Target, an anti-sigma factor antagonist from Succinatimonas (possibly one domain of it): MKITPENFEKYTILTVEGRVDATTAETFYTQTAEFLEKDNKPLLLDFSNLEYISSAGLRSVLKIAKNCQTKHLFFACFALQKPVADVFKFSGFNTIIKIFADKDSAIASLTC

Starting design, a 63-residue minibinder: MSREENKEILKRLLPKLMKIIKKFLSTSGEEGEKAEEELGEIIIEFAIALAEYFGGKRPYFAV

Here is the predicted structure of the unmutated complex.
Amino acid sequence: MKITPENFEKYTILTVEGRVDATTAETFYTQTAEFLEKDNKPLLLDFSNLEYISSAGLRSVLKIAKNCQTKHLFFACFALQKPVADVFKFSGFNTIIKIFADKDSAIASLTC
Amino acid sequence: MSREENKEILKRLLPKLMKIIKKFLSTSGEEGEKAEEELGEIIIEFAIALAEYFGGKRPYFAV
């Protein structure tokens, strides 16, 4: 699992690559929390290279969402691959976590 | 366990999962910690039932 930050003036994009499972979920959460604490900006997760997410990974996404909500920061995920998108759909996470088809859609949602 | 049996398990668990997620997101302190523990238990149960319902076609869940 690899996390690559791209820090913009008004938001941060974190690209998550590989697998978020029981062995990586805590690292995923702690690294993401560190970026939130440092930058305190809207957070977008690029899941285009995320191949797998377990129940531990879904729990980490919820912890990130709670962290953002507490800080009053926008949080969304985008570009989910079909297997991961199905996990979100069947678990109902797509009704709780903002999910966008692509990066441009996610960024556009920041401007009201 | 049959697909129909797993479907019934999912129908029972999904409302519970959504309820505990909403509670977890909206609470803090001791109540939030209790919600997180309950979330951890329910989400694993749900994940197992979901994987079995699809007959392992999408191997995305382990503990």
């Amino acid at each position: 699992m690899k996390i690559t930050p791209e820090n913009f003036e008004k938001y941060t994009i974190l690209t998550v690559e590989g697998r978020v499972d029981a062995t990586t979920a805590e690292t995923f959460y702690t690294q993401t929390a560190e970026f939130l604490e440092k930058d305190n900006k809207p957070l977008l997760l690029d899941f285009s290279n995320l191949e797998y997410i377990s129940s531990a990974g879904l729990r980490s996404v919820l912890k990130i969402a709670k962290n953002c909500q507490t800080k009053h920061l926008f949080f969304a995920c985008f570009a989910l691959q079909k297997p991961v998108a199905d996990v979100f759909k069947f678990s109902g996470f797509n009704t709780i976590i903002k999910i966008f088809a692509d990066k441009d859609s996610a960024i556009a949602s920041l401007t009201c | 366990m049959s697909r129909e049996e797993n479907k019934e398990i999912l129908k029972r668990l999904l409302p519970k999962l959504m309820k505990i997620i909403k509670k977890f997101l909206s609470t803090s302190g001791e109540e939030g910690e209790k919600a997180e523990e309950e979330l951890g238990e329910i989400i694993i149960e749900f994940a197992i039932a979901l994987a079995e319902y699809f007959g392992g076609k999408r191997p995305y869940f382990a503990v």

The site was a largely helical surface of the target, with hydrophobic Leu58, Leu62, Val87, Phe90, Phe93 and Ile96 alongside charged Arg59, Lys63, Lys66 and Asp86. The binder met it with two helices and a C-terminal loop, which reached toward target Tyr52 and Ser55.

All structures and changes in binding were computed, not measured. Each mutant was built from and compared with the reference, the best design so far.

## Mutant 1

Binder phenylalanine 54, which packed against target Phe90 from the second helix, was changed to tyrosine. Predicted affinity held steady. Tyr54 kept the contact, its hydroxyl apparently adding nothing, and was not retained.

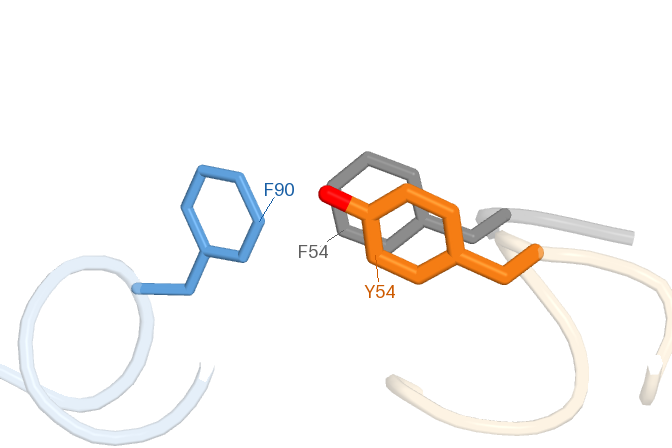
Phenylalanine 54 to tyrosine beside target Phe90, with the old side chain gray, the new one orange and the target blue. These views use one predicted model apiece and draw its polar contacts as dashes; the discussion ignores those that don't recur across predictions.

## Mutant 2

In the binder's first helix, methionine 18 became serine and isoleucine 21 became glutamine. Met18 had rested on target Gly92 and Ile96, and Ile21 on Leu62, Phe93 and Ile96. Predicted affinity decreased sharply, and the mutant could not be placed reliably. Polar side chains probably suited this hydrophobic patch poorly, though neither substitution could be blamed individually.

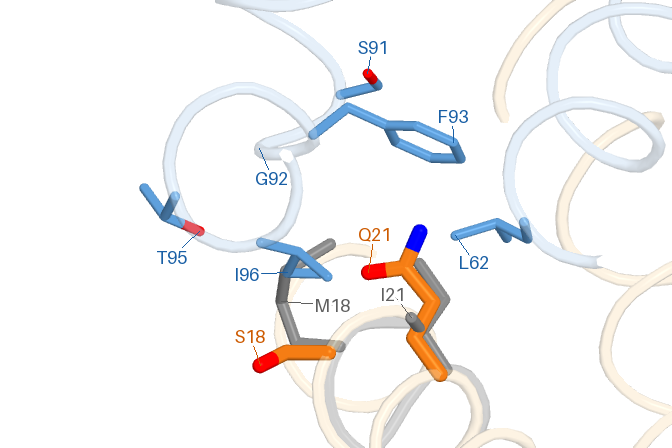
Methionine 18 to serine and isoleucine 21 to glutamine, overlaid on the earlier pose near target Leu62, Gly92, Phe93 and Ile96.

## Mutant 3

Leucine 39 to valine altered a second-helix residue that lay against target Leu62. Predicted affinity decreased. Valine only grazed Leu62, suggesting that it was too short to bridge the gap.

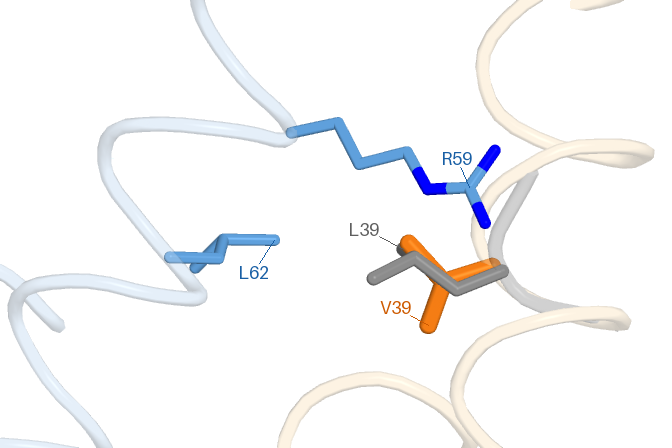
Leucine 39 to valine near target Arg59 and Leu62.

## Mutant 4

Arginine 58, in the binder's terminal loop, formed a salt bridge with target Asp86 and was changed to tyrosine. Predicted affinity increased, making this the reference. Tyr58 both hydrogen-bonded to Asp86 and packed against it, although binder Ile43 lost touch with target Leu58. A less flexible side chain offering both interactions may have outweighed the charge pair.

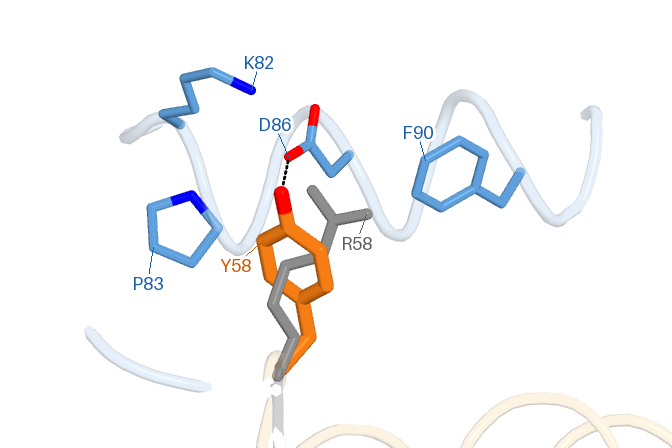
Arginine 58 to tyrosine among target Lys82, Pro83, Asp86 and Phe90.

## Mutant 5

Isoleucine 43 to leucine reshaped a second-helix side chain that now touched target Ser55 and Phe93. The result was an increase in predicted affinity and a new reference. Leu43 kept Phe93 and exchanged Ser55 for Arg59. Branching farther from the backbone, leucine probably fitted this hydrophobic spot better, and it also favors helices.

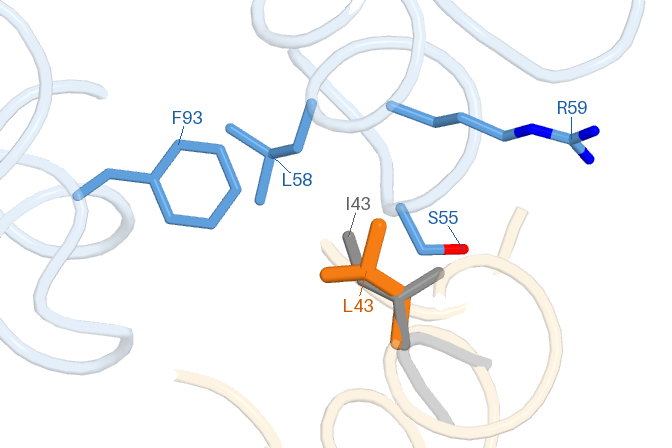
Isoleucine 43 to leucine near target Ser55, Leu58, Arg59 and Phe93.

## Mutant 6

Leucine 14 of the first helix, which only brushed target Phe90 and Ser91, became phenylalanine. Predicted affinity increased, and the substitution joined the reference. Phe14 settled against target Gly92. Glycine leaves the backbone exposed, which probably suited a broad, flat ring.

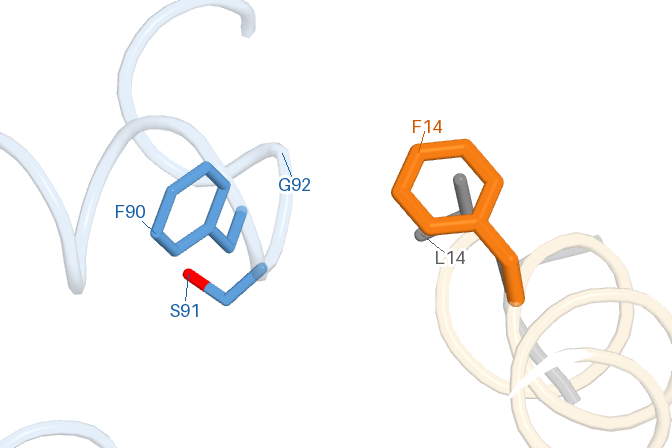
Leucine 14 to phenylalanine by target Phe90, Ser91 and Gly92.

## Mutant 7

Tyrosine 60 to glutamate changed a loop residue that packed on target Tyr52 and Pro83 and made backbone hydrogen bonds with Tyr52 and Ser54. Predicted affinity decreased. Glu60 kept only the Tyr52 contacts, while binder Tyr58 lost its packing on target Asp86 and Phe90. Glutamate may have unsettled the surrounding loop.

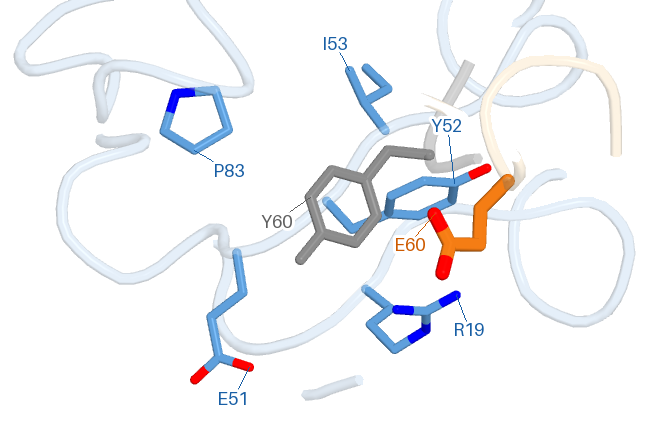
Tyrosine 60 to glutamate near target Arg19, Tyr52 and Pro83.

## Mutant 8

The binder's last residue made backbone hydrogen bonds with target Ala22, Tyr52 and Ser54. Changing it, valine 63 to asparagine, left predicted affinity about the same, and the reference stood. Asn63 kept the bonds to Ala22 and Ser54, which probably depended little on the side chain.

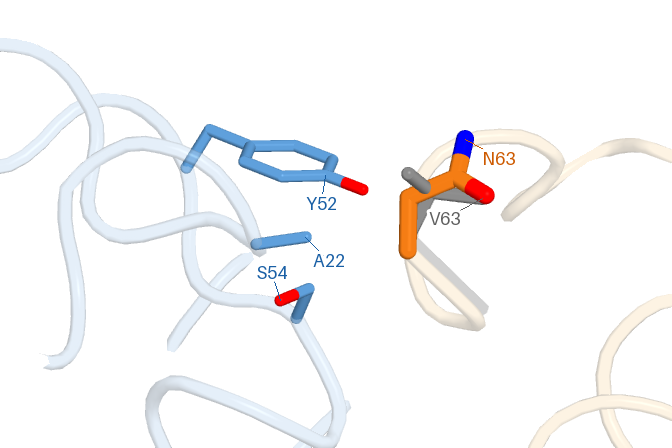
Valine 63 to asparagine beside target Ala22, Tyr52 and Ser54.

## Mutant 9

Binder leucine 43, by now nestled against target Leu58, Arg59 and Phe93, became glutamate. A large decrease in predicted affinity followed, with no trustworthy model of the complex. Even with Arg59 nearby, burying a charge against leucine and phenylalanine was probably too costly.

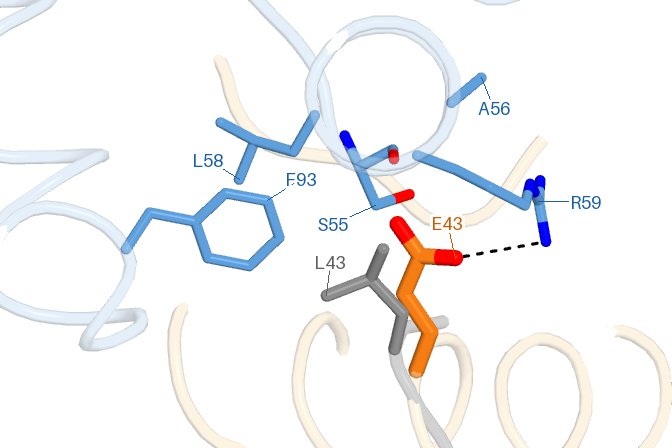
Leucine 43 to glutamate near target Leu58, Arg59 and Phe93.

## Mutant 10

Phenylalanine 61 to lysine replaced a loop residue that packed on target Leu58 and Val87 and shared a backbone hydrogen bond with Ser55. Predicted affinity barely moved, and the reference was kept. Lys61 and binder Pro59 both met target Tyr52, while binder Val63 lost its bonds to target Ala22 and Ser54. The loop seemed to find a comparable alternative arrangement.

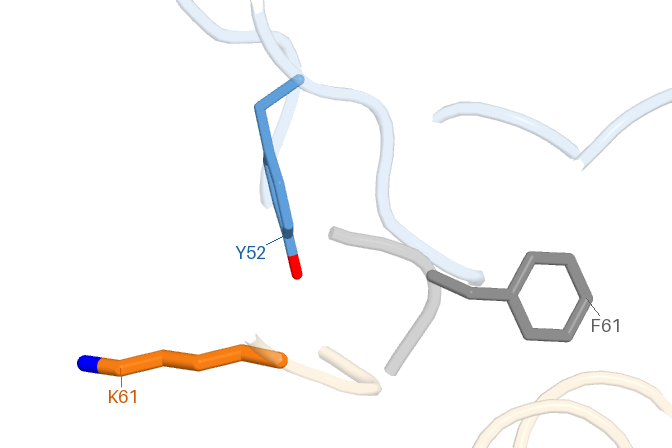
Phenylalanine 61 to lysine beside target Tyr52, with the old binder overlaid on the new pose.

## Mutant 11

Glycine 40 in the second helix, scarcely in contact with target Arg59, became glutamine. Predicted affinity was essentially unchanged, so glycine stayed. Gln40 packed on Arg59 while binder Glu36 stopped doing so, perhaps merely trading one contact for another.

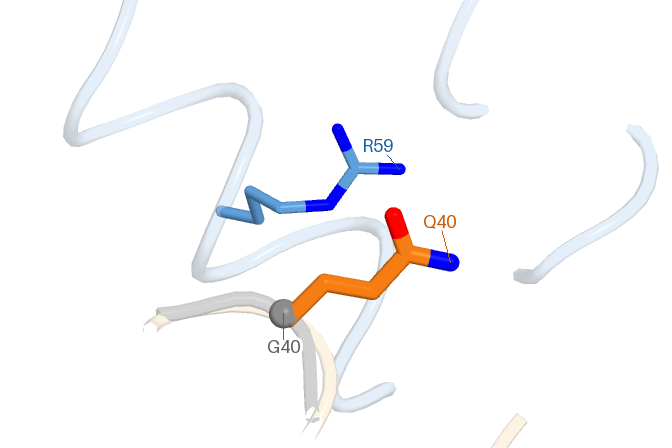
Glycine 40 to glutamine next to target Arg59.

## Mutant 12

Phenylalanine 54 to tyrosine was tried on the current reference, where Phe54 still lay against target Phe90. There was no appreciable change in predicted affinity, and phenylalanine remained. Tyr54 preserved the packing, although binder Tyr58 lost its hydrogen bond to target Asp86. Either ring appeared adequate.

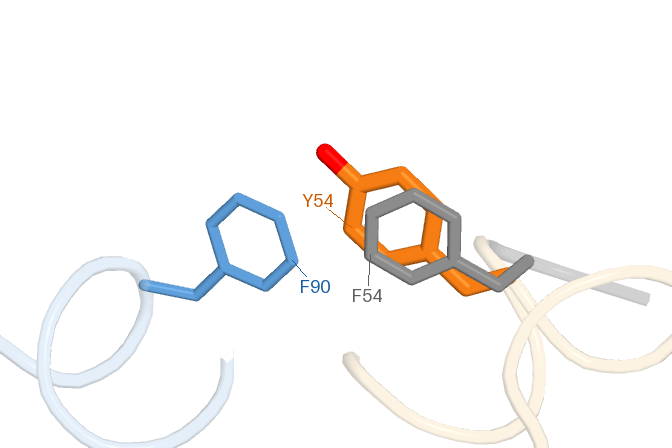
Phenylalanine 54 to tyrosine against target Phe90.

## Mutant 13

Leucine 25 to valine shortened a first-helix residue that packed on target Lys66 and made a backbone hydrogen bond with Gln69. Predicted affinity decreased steeply. Val25 hardly reached either partner, and binder Leu43 and Phe46 lost target Leu58 and Phe90, respectively. Valine's shorter reach and weaker helix preference may have disturbed how both helices sat.

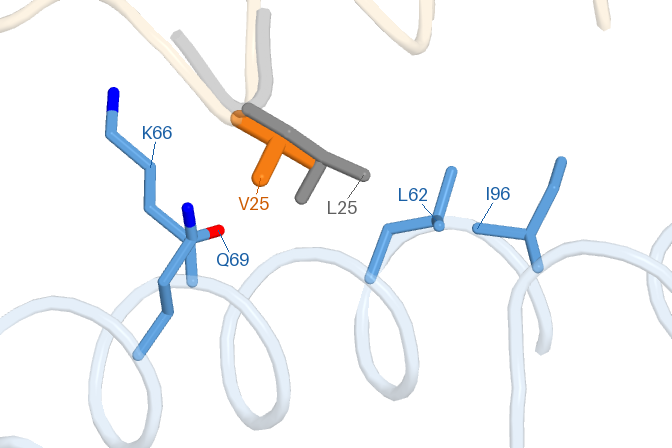
Leucine 25 to valine near target Leu62, Lys66 and Gln69.

## Mutant 14

Proline 15 to alanine was combined with valine 63 to asparagine. Pro15, in the first helix, had no lasting target contact, while Val63 made backbone hydrogen bonds with target Ala22, Tyr52 and Ser54. Predicted affinity increased, and both substitutions entered the reference.

Ala15 also made no lasting contact, and Asn63 only skimmed the target. Binder Leu25, Pro59 and Phe61 gained packing on target Leu62, Phe90 and Ser54, respectively, while binder Met18, Tyr58 and Tyr60 lost some. Since Asn63 alone had been neutral, removing a helix-straining proline was a plausible cause, but Ala15 was never tested alone.

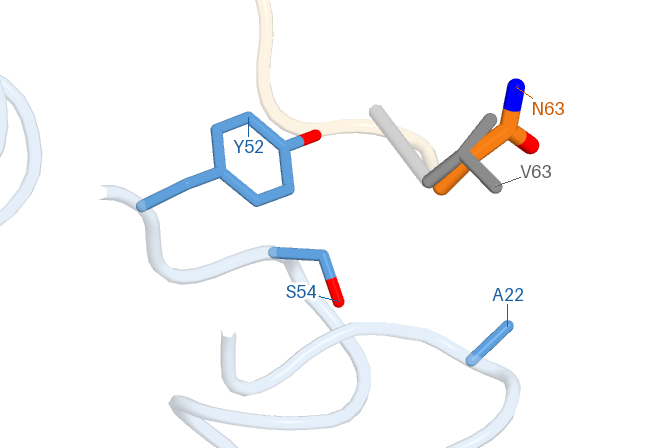
Valine 63 to asparagine near target Ala22, Tyr52 and Ser54.

## Mutant 15

Binder tyrosine 60, now only lightly touching target Tyr52, was changed to glutamate. Predicted affinity decreased. Glu60 made a backbone hydrogen bond with Tyr52, but binder Tyr58 lost its bond to target Asp86, and binder Leu25 and Glu36 lost packing. With little direct contact to lose at position 60, the cost again seemed to involve other residues.

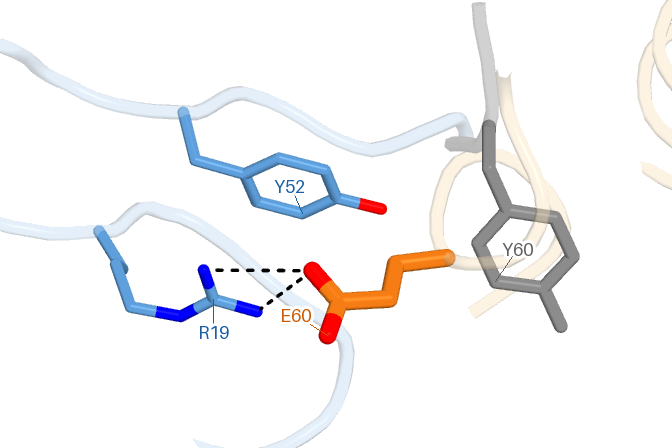
Tyrosine 60 to glutamate near target Arg19 and Tyr52, with the old binder overlaid on the new pose.

## Mutant 16

Phenylalanine 14 to methionine replaced the binder ring lying on target Gly92. This brought a decrease in predicted affinity. Met14 merely brushed target Phe90, though binder Met18 regained Gly92. Like the original leucine, methionine probably lacked the flat face that suited this spot.

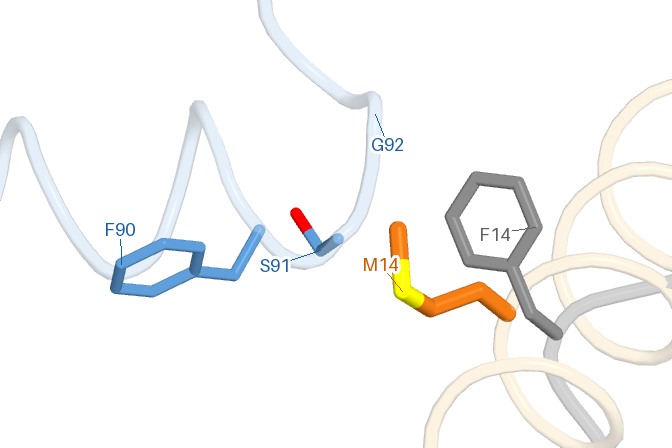
Phenylalanine 14 to methionine by target Phe90, Ser91 and Gly92.

## Mutant 17

Phenylalanine 24 became aspartate and phenylalanine 46 became isoleucine. From the first helix, Phe24 had packed on target Leu62, Lys63 and Lys66, with a backbone hydrogen bond to Lys66. From the second, Phe46 had covered target Phe90 and Ser91. Predicted affinity decreased greatly, and no dependable pose emerged. Losing both rings probably removed packing that an acid near the lysines could not replace, but their separate contributions were unresolved.

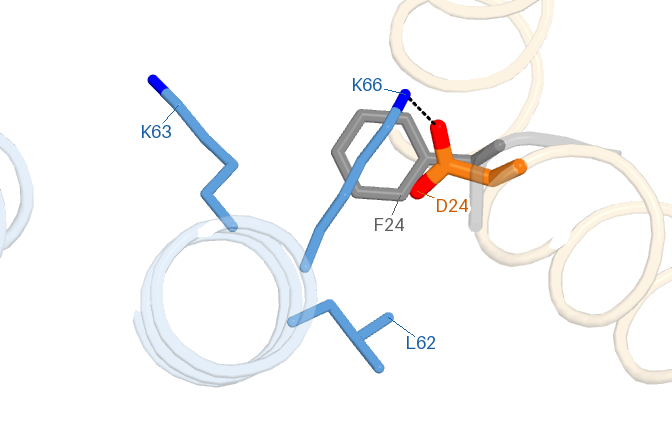
Phenylalanine 24 to aspartate near target Leu62, Lys63 and Lys66.

## Mutant 18

Isoleucine 44 to valine, in the second helix, accompanied tyrosine 60 to glutamate. The old residues had only grazed target Ser55 and Tyr52, respectively. Predicted affinity decreased. Val44 remained marginal, while Glu60 formed a salt bridge with target Arg19 and packed on and hydrogen-bonded to Tyr52. Binder Leu25, Glu36 and Pro59 lost packing, though Met18 and Tyr58 gained some. The decrease matched that of Glu60 alone, but the contacts did not clearly explain it.

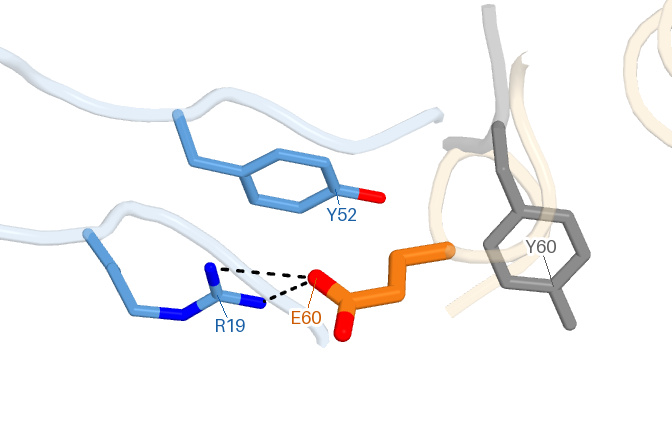
Tyrosine 60 to glutamate near target Arg19 and Tyr52, with the old binder overlaid on the new pose.

## The final design

Mutant 14 was the best overall, carrying Phe14, Ala15, Leu43, Tyr58 and Asn63. Its interface was modelled with confidence, and its predicted affinity was far above that of the starting design.

Final sequence: MSREENKEILKRLFAKLMKIIKKFLSTSGEEGEKAEEELGEILIEFAIALAEYFGGKYPYFAN

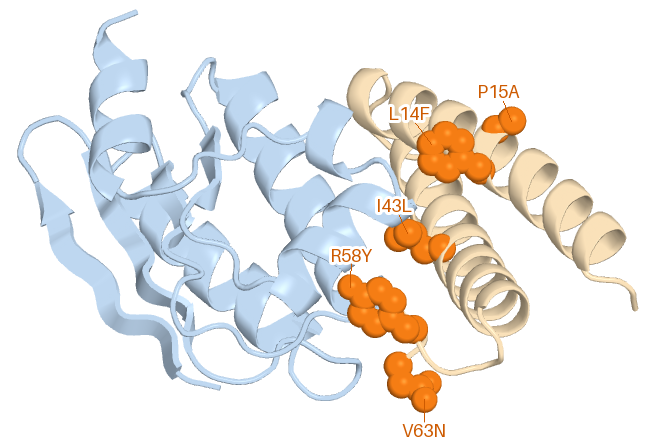
The final complex, with the target pale blue, the binder pale orange and the substituted side chains as orange spheres.

## What the predictions favored

The predictions favored hydrophobic coverage of target Leu58, Leu62, Phe90, Phe93 and Ile96. Binder positions 25, 39 and 43 did best with leucine, and position 14 with an aromatic ring against target Gly92. Binder Met18 with Ile21, and Phe24 with Phe46, appeared important, although they were tested only in pairs.

Around this core, tyrosine 58 was preferred to arginine beside target Asp86, and binder Glu36 paired with target Arg59 and Lys63 in the final model. Alanine 15 was favored together with asparagine 63. Binder positions 40, 54, 61 and 63 tolerated the alternatives tried.

The models disfavored valine at binder positions 25 and 39, polar or charged residues in the hydrophobic core, and glutamate at position 60, even when it gained a salt bridge.